# Fitting a helical minibinder to a cupin surface

How does a helix grip a surface where flat aromatic rings lie among hydroxyls, backbone groups and charges? Rings offer room for nonpolar packing, but covering a polar group costs energy unless a new partner replaces the water it loses. That is the problem posed by this site, a stretch of strands and loops on a cupin type-2 domain-containing protein from Magnetofaba australis.

Target sequence: MTSRSASGEKQMSAIDRFQWASEAEAVADLQRRGYAPSRYDYPPGCHFAEHTHPYEKIVVALSGRFALTLGGETLILESLQGVRVPAGARHAAWTVGEQTVRSLDAAKL

Starting binder, 87 residues: SLEEIIELIEEWIEEIRETIEEIIEAIRELRRAIRRGNRDRARRLRIRYRSLLIELMQIINNFYIHLKARIIRLLRNNGDDDDDDDQ

Modelled complex:
Amino acid sequence: MTSRSASGEKQMSAIDRFQWASEAEAVADLQRRGYAPSRYDYPPGCHFAEHTHPYEKIVVALSGRFALTLGGETLILESLQGVRVPAGARHAAWTVGEQTVRSLDAAKL
Amino acid sequence: SLEEIIELIEEWIEEIRETIEEIIEAIRELRRAIRRGNRDRARRLRIRYRSLLIELMQIINNFYIHLKARIIRLLRNNGDDDDDDDQ
């Protein structure tokens, strides 16, 4: 559960993060928001070099640890956590440790 | 528009082709590393090849999803012109 705090300052490049209670909840919430989630497994050692997409997406780690670089930061997604990758944003990703990452990759339509 | 759909198809086909070429090159390098007994390089190349296959699956799936959405939108919009010419 993400606690939102409204301060008097604008965050123009804040990274949007998500947390769900279950895979089913994540899929339903993503679909409600207009995303198309697809299921992938990333074995240990998987590495996706820095790239961009013309569409935005939400990347979810259902289980395992999945690292991403985004906006000059390195994020680690753990159980049922997600992050929004804006259209055109440079990002790279890789599995952390010896556990396969079960993932949802949800493109915005 | 139909032109936008054609451009989408062409862009995705090119991305698919490029990824397949990277996979083929990784396989060639892996075979060479195995013949030379370079176990560390072979392990890294197996990982790279598998990552590229996963990437190809994602490219193909995202192409299908976006193409389907564009076709549905195109067909829905064909009936939205409300100019009345039944004089």

All structures and outcomes here are computed, not measured: changes in binding reflect how a structure prediction model rates each variant's interface.

The starting binder meets the target mainly through its second helix, with W12 reaching in from the first. Each round makes several swaps in the binder and compares the variant with the baseline, the best design so far.

## Round 1: What happens with S51Q and Q58F?

Result: Predicted binding is much weaker. In the baseline's second helix, S51 hydrogen-bonds to the backbone of target H47, while Q58 packs on target Y40 and hydrogen-bonds to Y42. The variant has no reliable placement. Glutamine may be too long for the first bond, and phenylalanine cannot make the second.

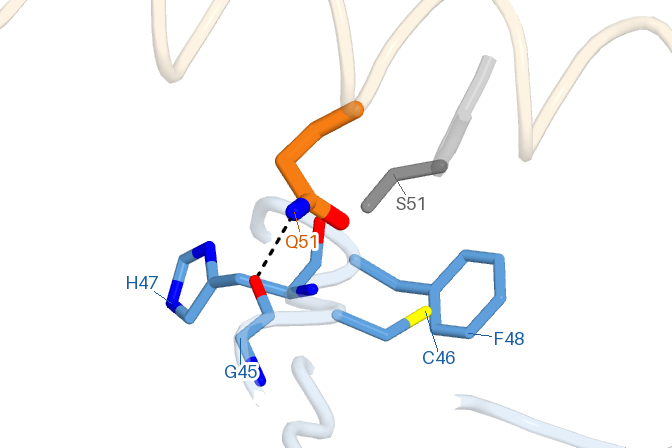
Binder swap S51Q near target G45, C46, H47 and F48, with the old side chain gray, the new one orange and target residues blue. Dashes in these pictures mark polar contacts in a single prediction; only those that persist from model to model count as bonds in the text.

## Round 2: How do I54L and Q58W fare?

Result: The variant comes out behind in the prediction. In the second helix, leucine rests on target Y42 and F48 as isoleucine does. Tryptophan keeps glutamine's contacts with target Y40 and Y42, including the hydrogen bond, and adds F48. These contacts do not explain the loss.

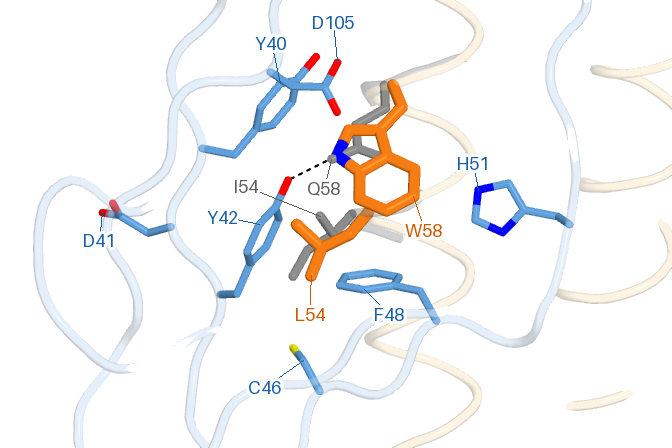
Binder swaps Q58W and I54L beside target Y40, Y42 and F48.

## Round 3: What do I47M, N61F and H66D do?

Result: This is expected to be a far weaker binder, and its position is uncertain. Along the baseline's second helix, I47 lies against target G45, N61 hydrogen-bonds to target S38 and Y40, and H66 packs on target Y55, A107 and L109. Phenylalanine cannot supply those bonds, and aspartate may bring charge into a largely nonpolar patch.

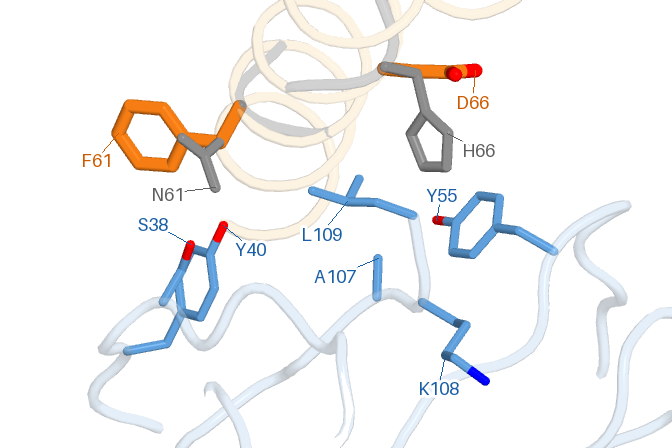
Binder swaps H66D and N61F, laid onto the earlier design's pose, near target S38, Y40, Y55 and L109.

## Round 4: What about I47L, I54N and N61K?

Result: The variant falls far behind in the prediction, with no dependable pose. Leucine is a modest change beside target G45. The other swaps look harsher: asparagine replaces a nonpolar contact with target Y42 and F48, and a long, charged lysine replaces the compact partner of target S38 and Y40.

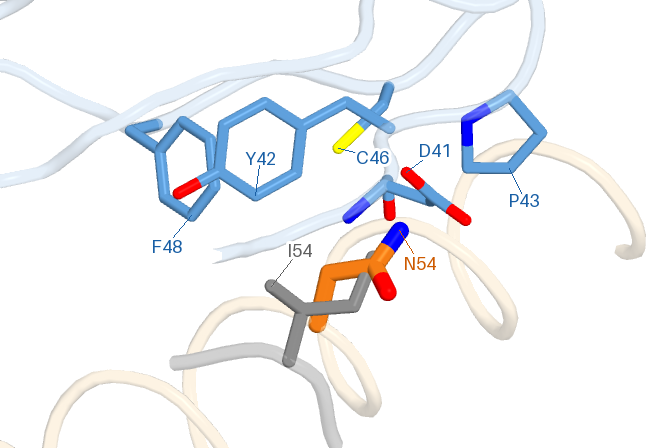
Binder swap I54N near target Y42, P43 and F48.

## Round 5: What follows from I47Q and S51M?

Result: Predicted binding is weaker, and the model cannot place the binder with confidence. Both positions face the target loop containing G45 and H47. Methionine lacks the hydroxyl that serine offers to the H47 backbone, a plausible cost, though glutamine may also contribute.

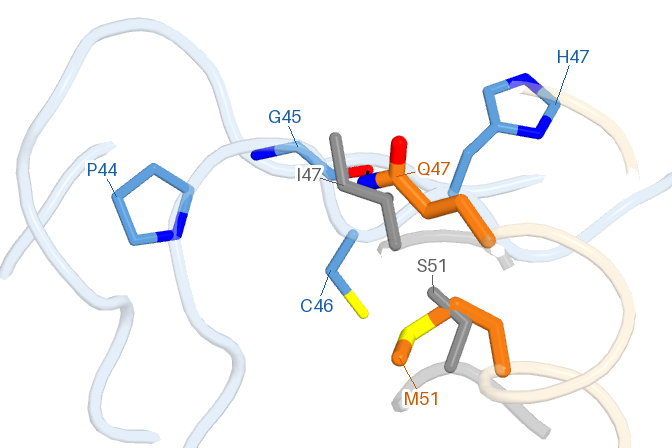
Binder swaps S51M and I47Q beside target G45, C46 and H47.

## Round 6: Where do S51K and Q58I lead?

Result: A much weaker binder is expected, and no clear pose emerges. As in round 1, the partners of target H47 and Y42 change together. Lysine probably overshoots the backbone that serine reaches, while isoleucine has no polar group for the tyrosine hydroxyl.

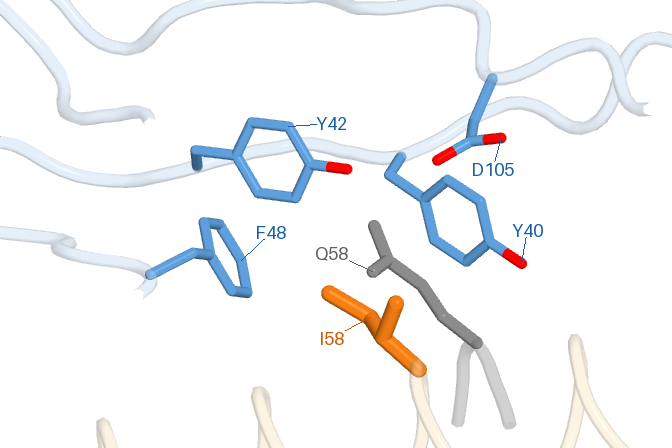
Binder swap Q58I near target Y40, Y42 and F48.

## Round 7: How do I54E, N61Y and N62L compare?

Result: They come out far behind in the prediction, leaving the binding geometry unresolved. Glutamate puts a charge where isoleucine meets target Y42 and F48, and tyrosine adds bulk by target S38 and Y40. In the same helix, leucine cannot reproduce N62's hydrogen bond to target Y55. Any of these could matter.

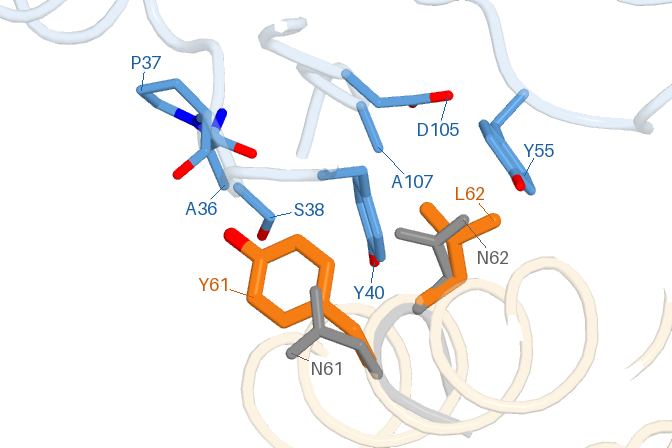
Binder swaps N62L and N61Y, overlaid on the earlier design's pose, near target S38, Y40 and Y55.

## Round 8: What comes of I47V, I54N and Q58M?

Result: Predicted binding is far weaker, without a trustworthy pose. Valine trims the side chain facing target G45. The other swaps reverse the chemistry around target Y42, making its packing partner polar and its hydrogen-bond partner nonpolar, which probably suits neither spot.

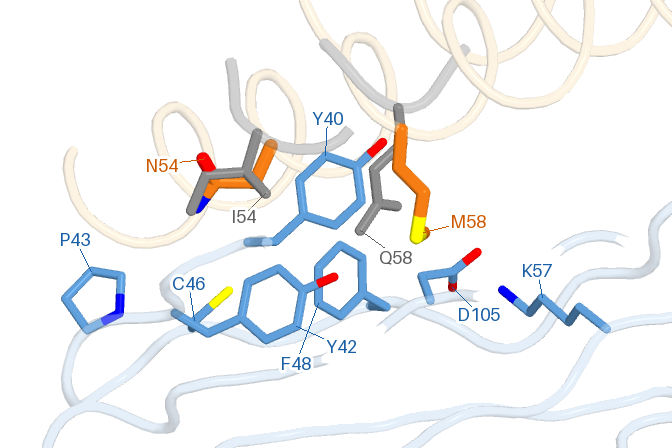
Binder swaps Q58M and I54N around target Y40, Y42 and F48.

## Round 9: What happens with I47M, S51V and I54V?

Result: The variant is expected to be a weaker binder. M47 still touches target G45, and V54 still meets target Y42 and F48. V51 packs on target C46 and F48 but gives up the bond to the H47 backbone. The new packing may not repay that loss, or the smaller V54 may fit less snugly.

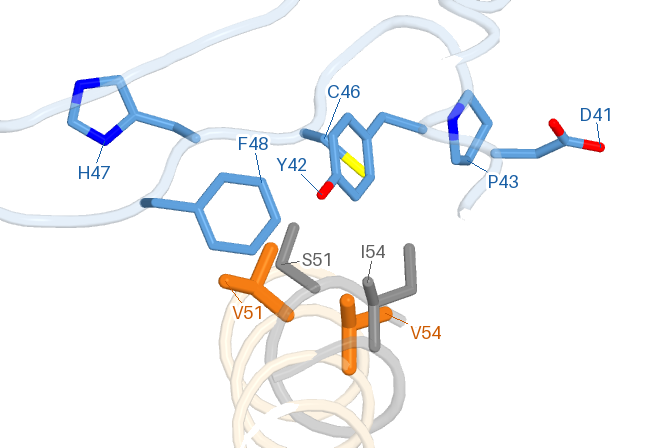
Binder swaps I54V and S51V beside target Y42, C46, H47 and F48.

## Round 10: How do I47A, I54A and M57V fare?

Result: The prediction puts them behind, and the pose is in doubt. All three shorten side chains on the second helix. M57 only grazes target Y40, so the likelier cost is lost packing elsewhere, particularly where I54 covers target Y42 and F48.

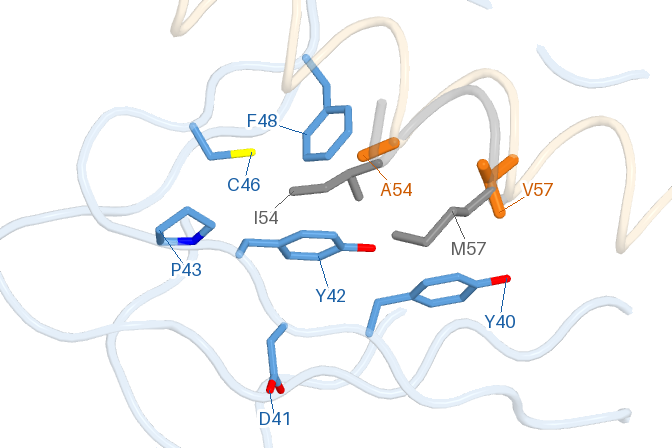
Binder swaps I54A and M57V near target Y40, Y42 and F48.

## Round 11: What do W12F and I47N do?

Result: Predicted binding is stronger, and both swaps enter the baseline. On the first helix, F12 loses the steady contact that tryptophan has with target Y55. N47 stays against target G45, and binder S51 gains packing on target F48. A small amide may suit the backbone exposed at a glycine, but the contacts do not establish which swap helps.

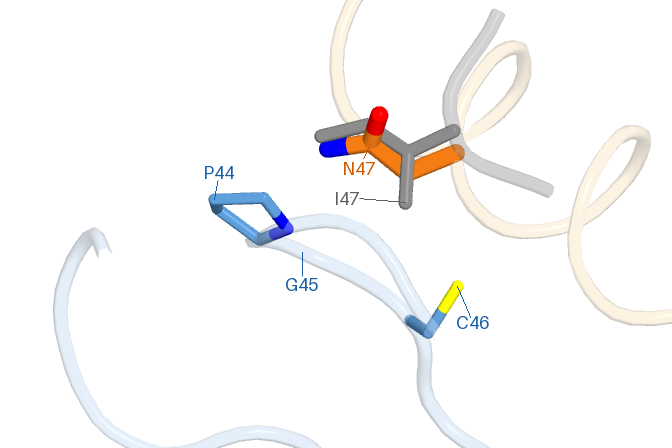
Binder swap I47N beside target P44, G45 and C46.

## Round 12: What about E22Q, E55F and N62D?

Result: The variant comes out ahead in the prediction, and all three swaps carry forward. Position 22, on the first helix, has no lasting target contact either way. On the second, F55 keeps glutamate's packing on target F48 and adds H51. D62 retains asparagine's packing and hydrogen bond with target Y55 and forms a salt bridge with target K57, though it also sits near the like-charged D105.

Elsewhere, binder F12 now touches target Y55, while binder S51 loses target F48 and binder N61 loses its bond to target Y40. The added ring and the charge pair are both plausible sources of the gain.

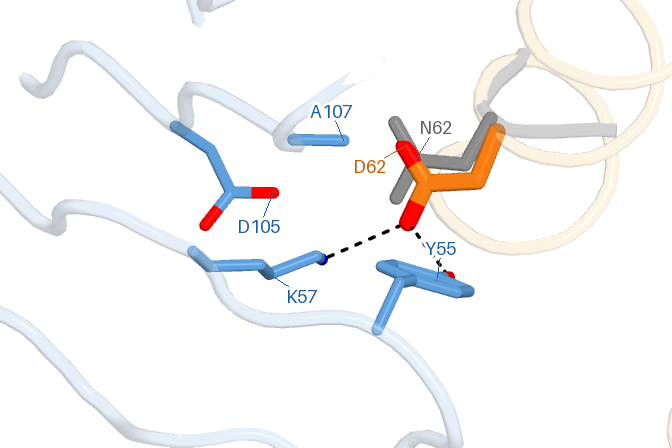
Binder swap N62D among target Y55, K57, D105 and A107.

## Round 13: Where do S51F and F55S lead?

Result: Predicted binding is much weaker. F51 packs on target P43, G45 and C46 but cannot bond to the H47 backbone. S55 keeps target F48 and loses H51, and binder N47 parts from target G45. Exchanging the ring and the hydroxyl seems to leave each with unsuitable neighbors.

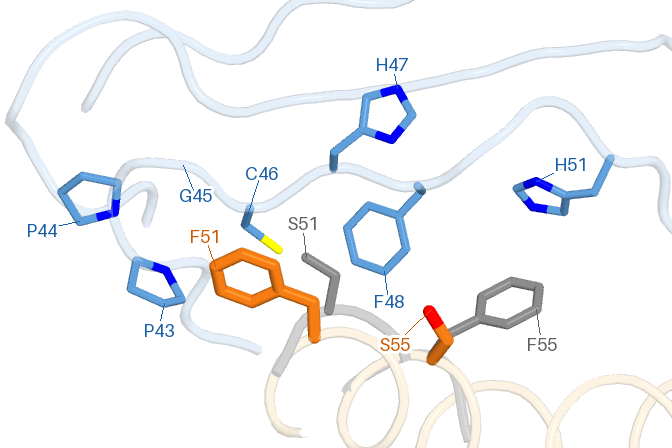
Binder swaps S51F and F55S near target G45, H47, F48 and H51.

## Round 14: What follows from E15T, M57A and I65N?

Result: This is expected to be a stronger binder, and it becomes the baseline. On the first helix, T15 drops glutamate's faint contact with target H53. On the second, A57 only brushes target Y40, as methionine does, and N65 keeps target A36 but loses L109.

Binder L8 and E11 now pack on target P54, and binder Q58 adds packing on target Y42. Target Y55 loses its contact with binder F12 and its hydrogen bond with binder D62. The smaller side chains may let the helices settle differently, but no single swap can be credited.

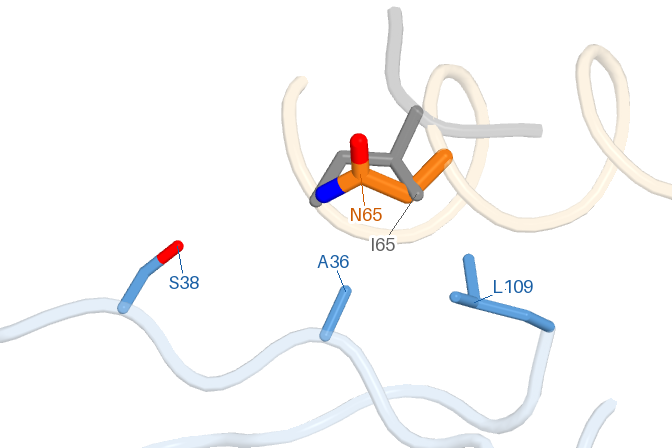
Binder swap I65N near target A36, S38 and L109.

## Round 15: How do I54W, A57F and N65W compare?

Result: The variant lands far behind in the prediction and cannot be placed reliably. Three bulky rings arrive on the second helix, where the baseline faces target Y42 and F48, Y40, and A36 respectively. Crowding is a likely explanation.

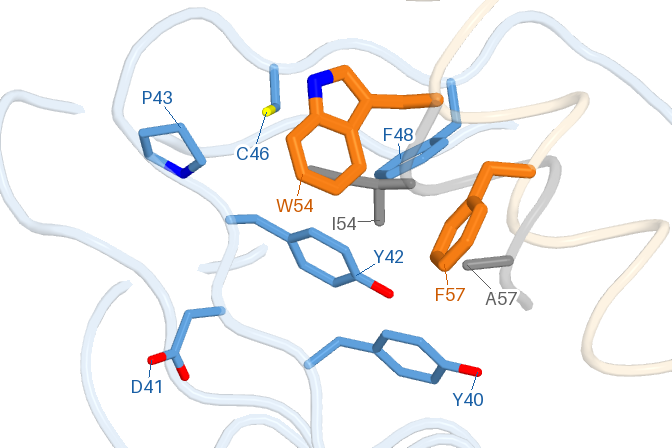
Binder swaps I54W and A57F beside target Y40, Y42 and F48.

## Round 16: What comes of A57I and A69R?

Result: A weaker binder is expected. I57 still only skims target Y40, and R69, farther along the second helix, packs on target L109 as alanine does. The extra bulk and charge find no new partners, but the contacts show no clear cause for the decline.

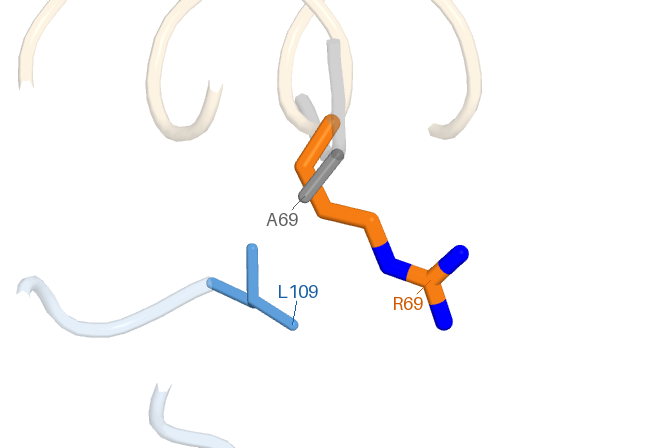
Binder swap A69R beside target L109.

## Round 17: What happens with E11R, F55Y and D62E?

Result: Predicted binding is weaker. R11 on the first helix keeps target P54, and Y55 on the second keeps target F48 and H51. E62 preserves the salt bridge with target K57 and the packing on target Y55 and A107, stays close to D105, and adds a hydrogen bond to that tyrosine.

Binder H66 gains target L109, but binder L8, Q58 and N65 lose their packing on target P54, Y42 and A36 respectively. The longer side chains may shift the fit.

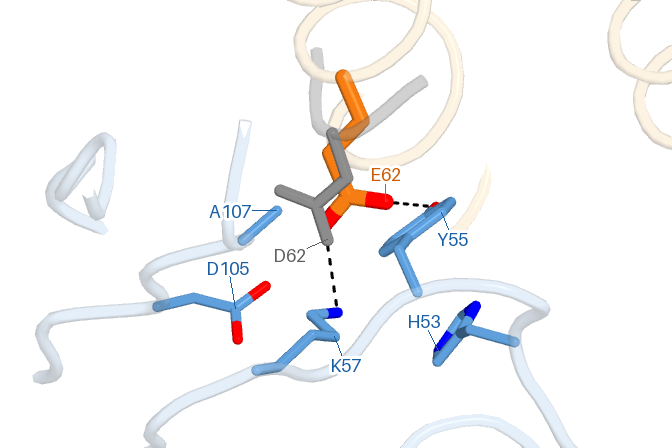
Binder swap D62E near target Y55, K57, D105 and A107.

## Round 18: What do I54F and R73L do?

Result: They come out far behind in the prediction, with no convincing pose. A rigid ring may crowd the space isoleucine fills against target Y42 and F48. Farther down the second helix, leucine cannot replace R73's hydrogen bond to the backbone of target L109. Either could account for the drop.

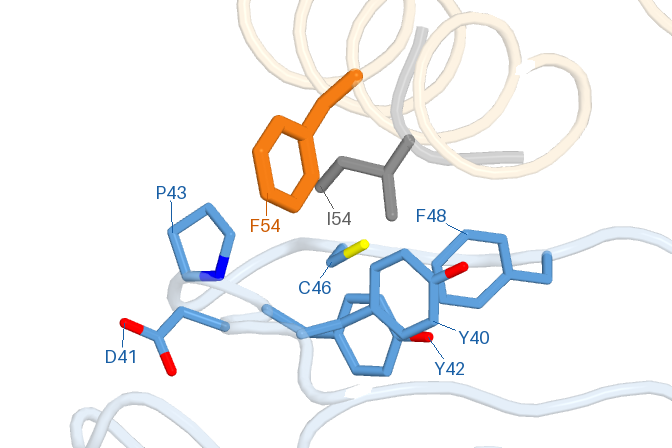
Binder swap I54F near target Y42, P43 and F48.

## Round 19: How do L8F, R50H and I54M fare?

Result: The variant is expected to be a weaker binder. On the first helix, F8 loses leucine's steady contact with target P54. On the second, H50 scarcely reaches target P43, where arginine packs, while M54 keeps target Y42 and F48.

Binder D62 regains its bond to target Y55 and binder H66 gains target L109. However, binder Q58 loses packing on target Y42, and binder R73 loses its bond to target L109. These losses, along with the looser hold on both prolines, may outweigh the gains.

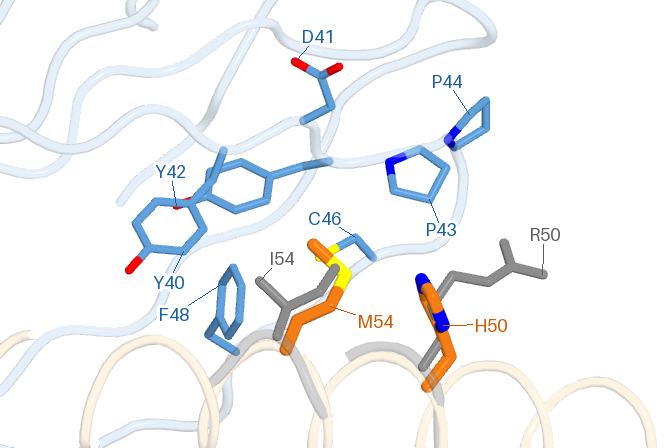
Binder swaps I54M and R50H near target Y42, P43 and F48.

## Which design is best overall?

The round 14 design, which carries W12F, E15T, E22Q, I47N, E55F, M57A, N62D and I65N. Its predicted binding is far stronger than the starting binder's, and its interface is modelled with confidence.

Final binder: SLEEIIELIEEFIETIRETIEQIIEAIRELRRAIRRGNRDRARRLRNRYRSLLIFLAQIINDFYNHLKARIIRLLRNNGDDDDDDDQ

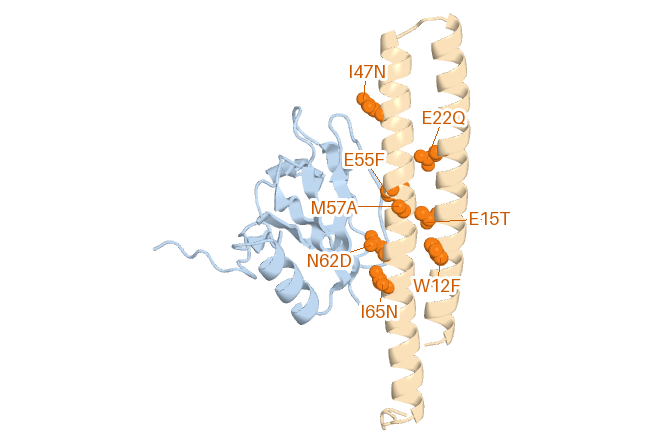
The whole final complex, with the target pale blue, the binder pale orange and side chains that differ from the start as orange spheres.

## What does this target want from a binder?

Every round combines swaps, so preferences at single positions remain inferences. At the center, the predictions favor a medium-sized, branched nonpolar residue at binder position 54, against target Y42 and F48. Every variant replacing that isoleucine falls behind, and those with polar or aromatic replacements fall furthest. Next door, binder F55 lays a ring against target F48 and H51.

Around this core, the predictions favor polar groups with the right reach: binder S51 for the target H47 backbone, Q58 for target Y42, N61 for target S38 and D62 for target K57. At one end, binder H66 and R73 bond to the backbone of target K108 and L109. Binder F63 packs on target P54 and Y55, while binder L8 and E11 also meet P54, and binder R50 meets target P43.

The favored design has compact side chains on the margins, with asparagine at binder positions 47 and 65 and alanine at 57 and 69. The predictions argue against crowding the second helix with large rings, putting polar groups at position 54, or trading the hydrogen bonds at 51, 58 and 61 for bulk.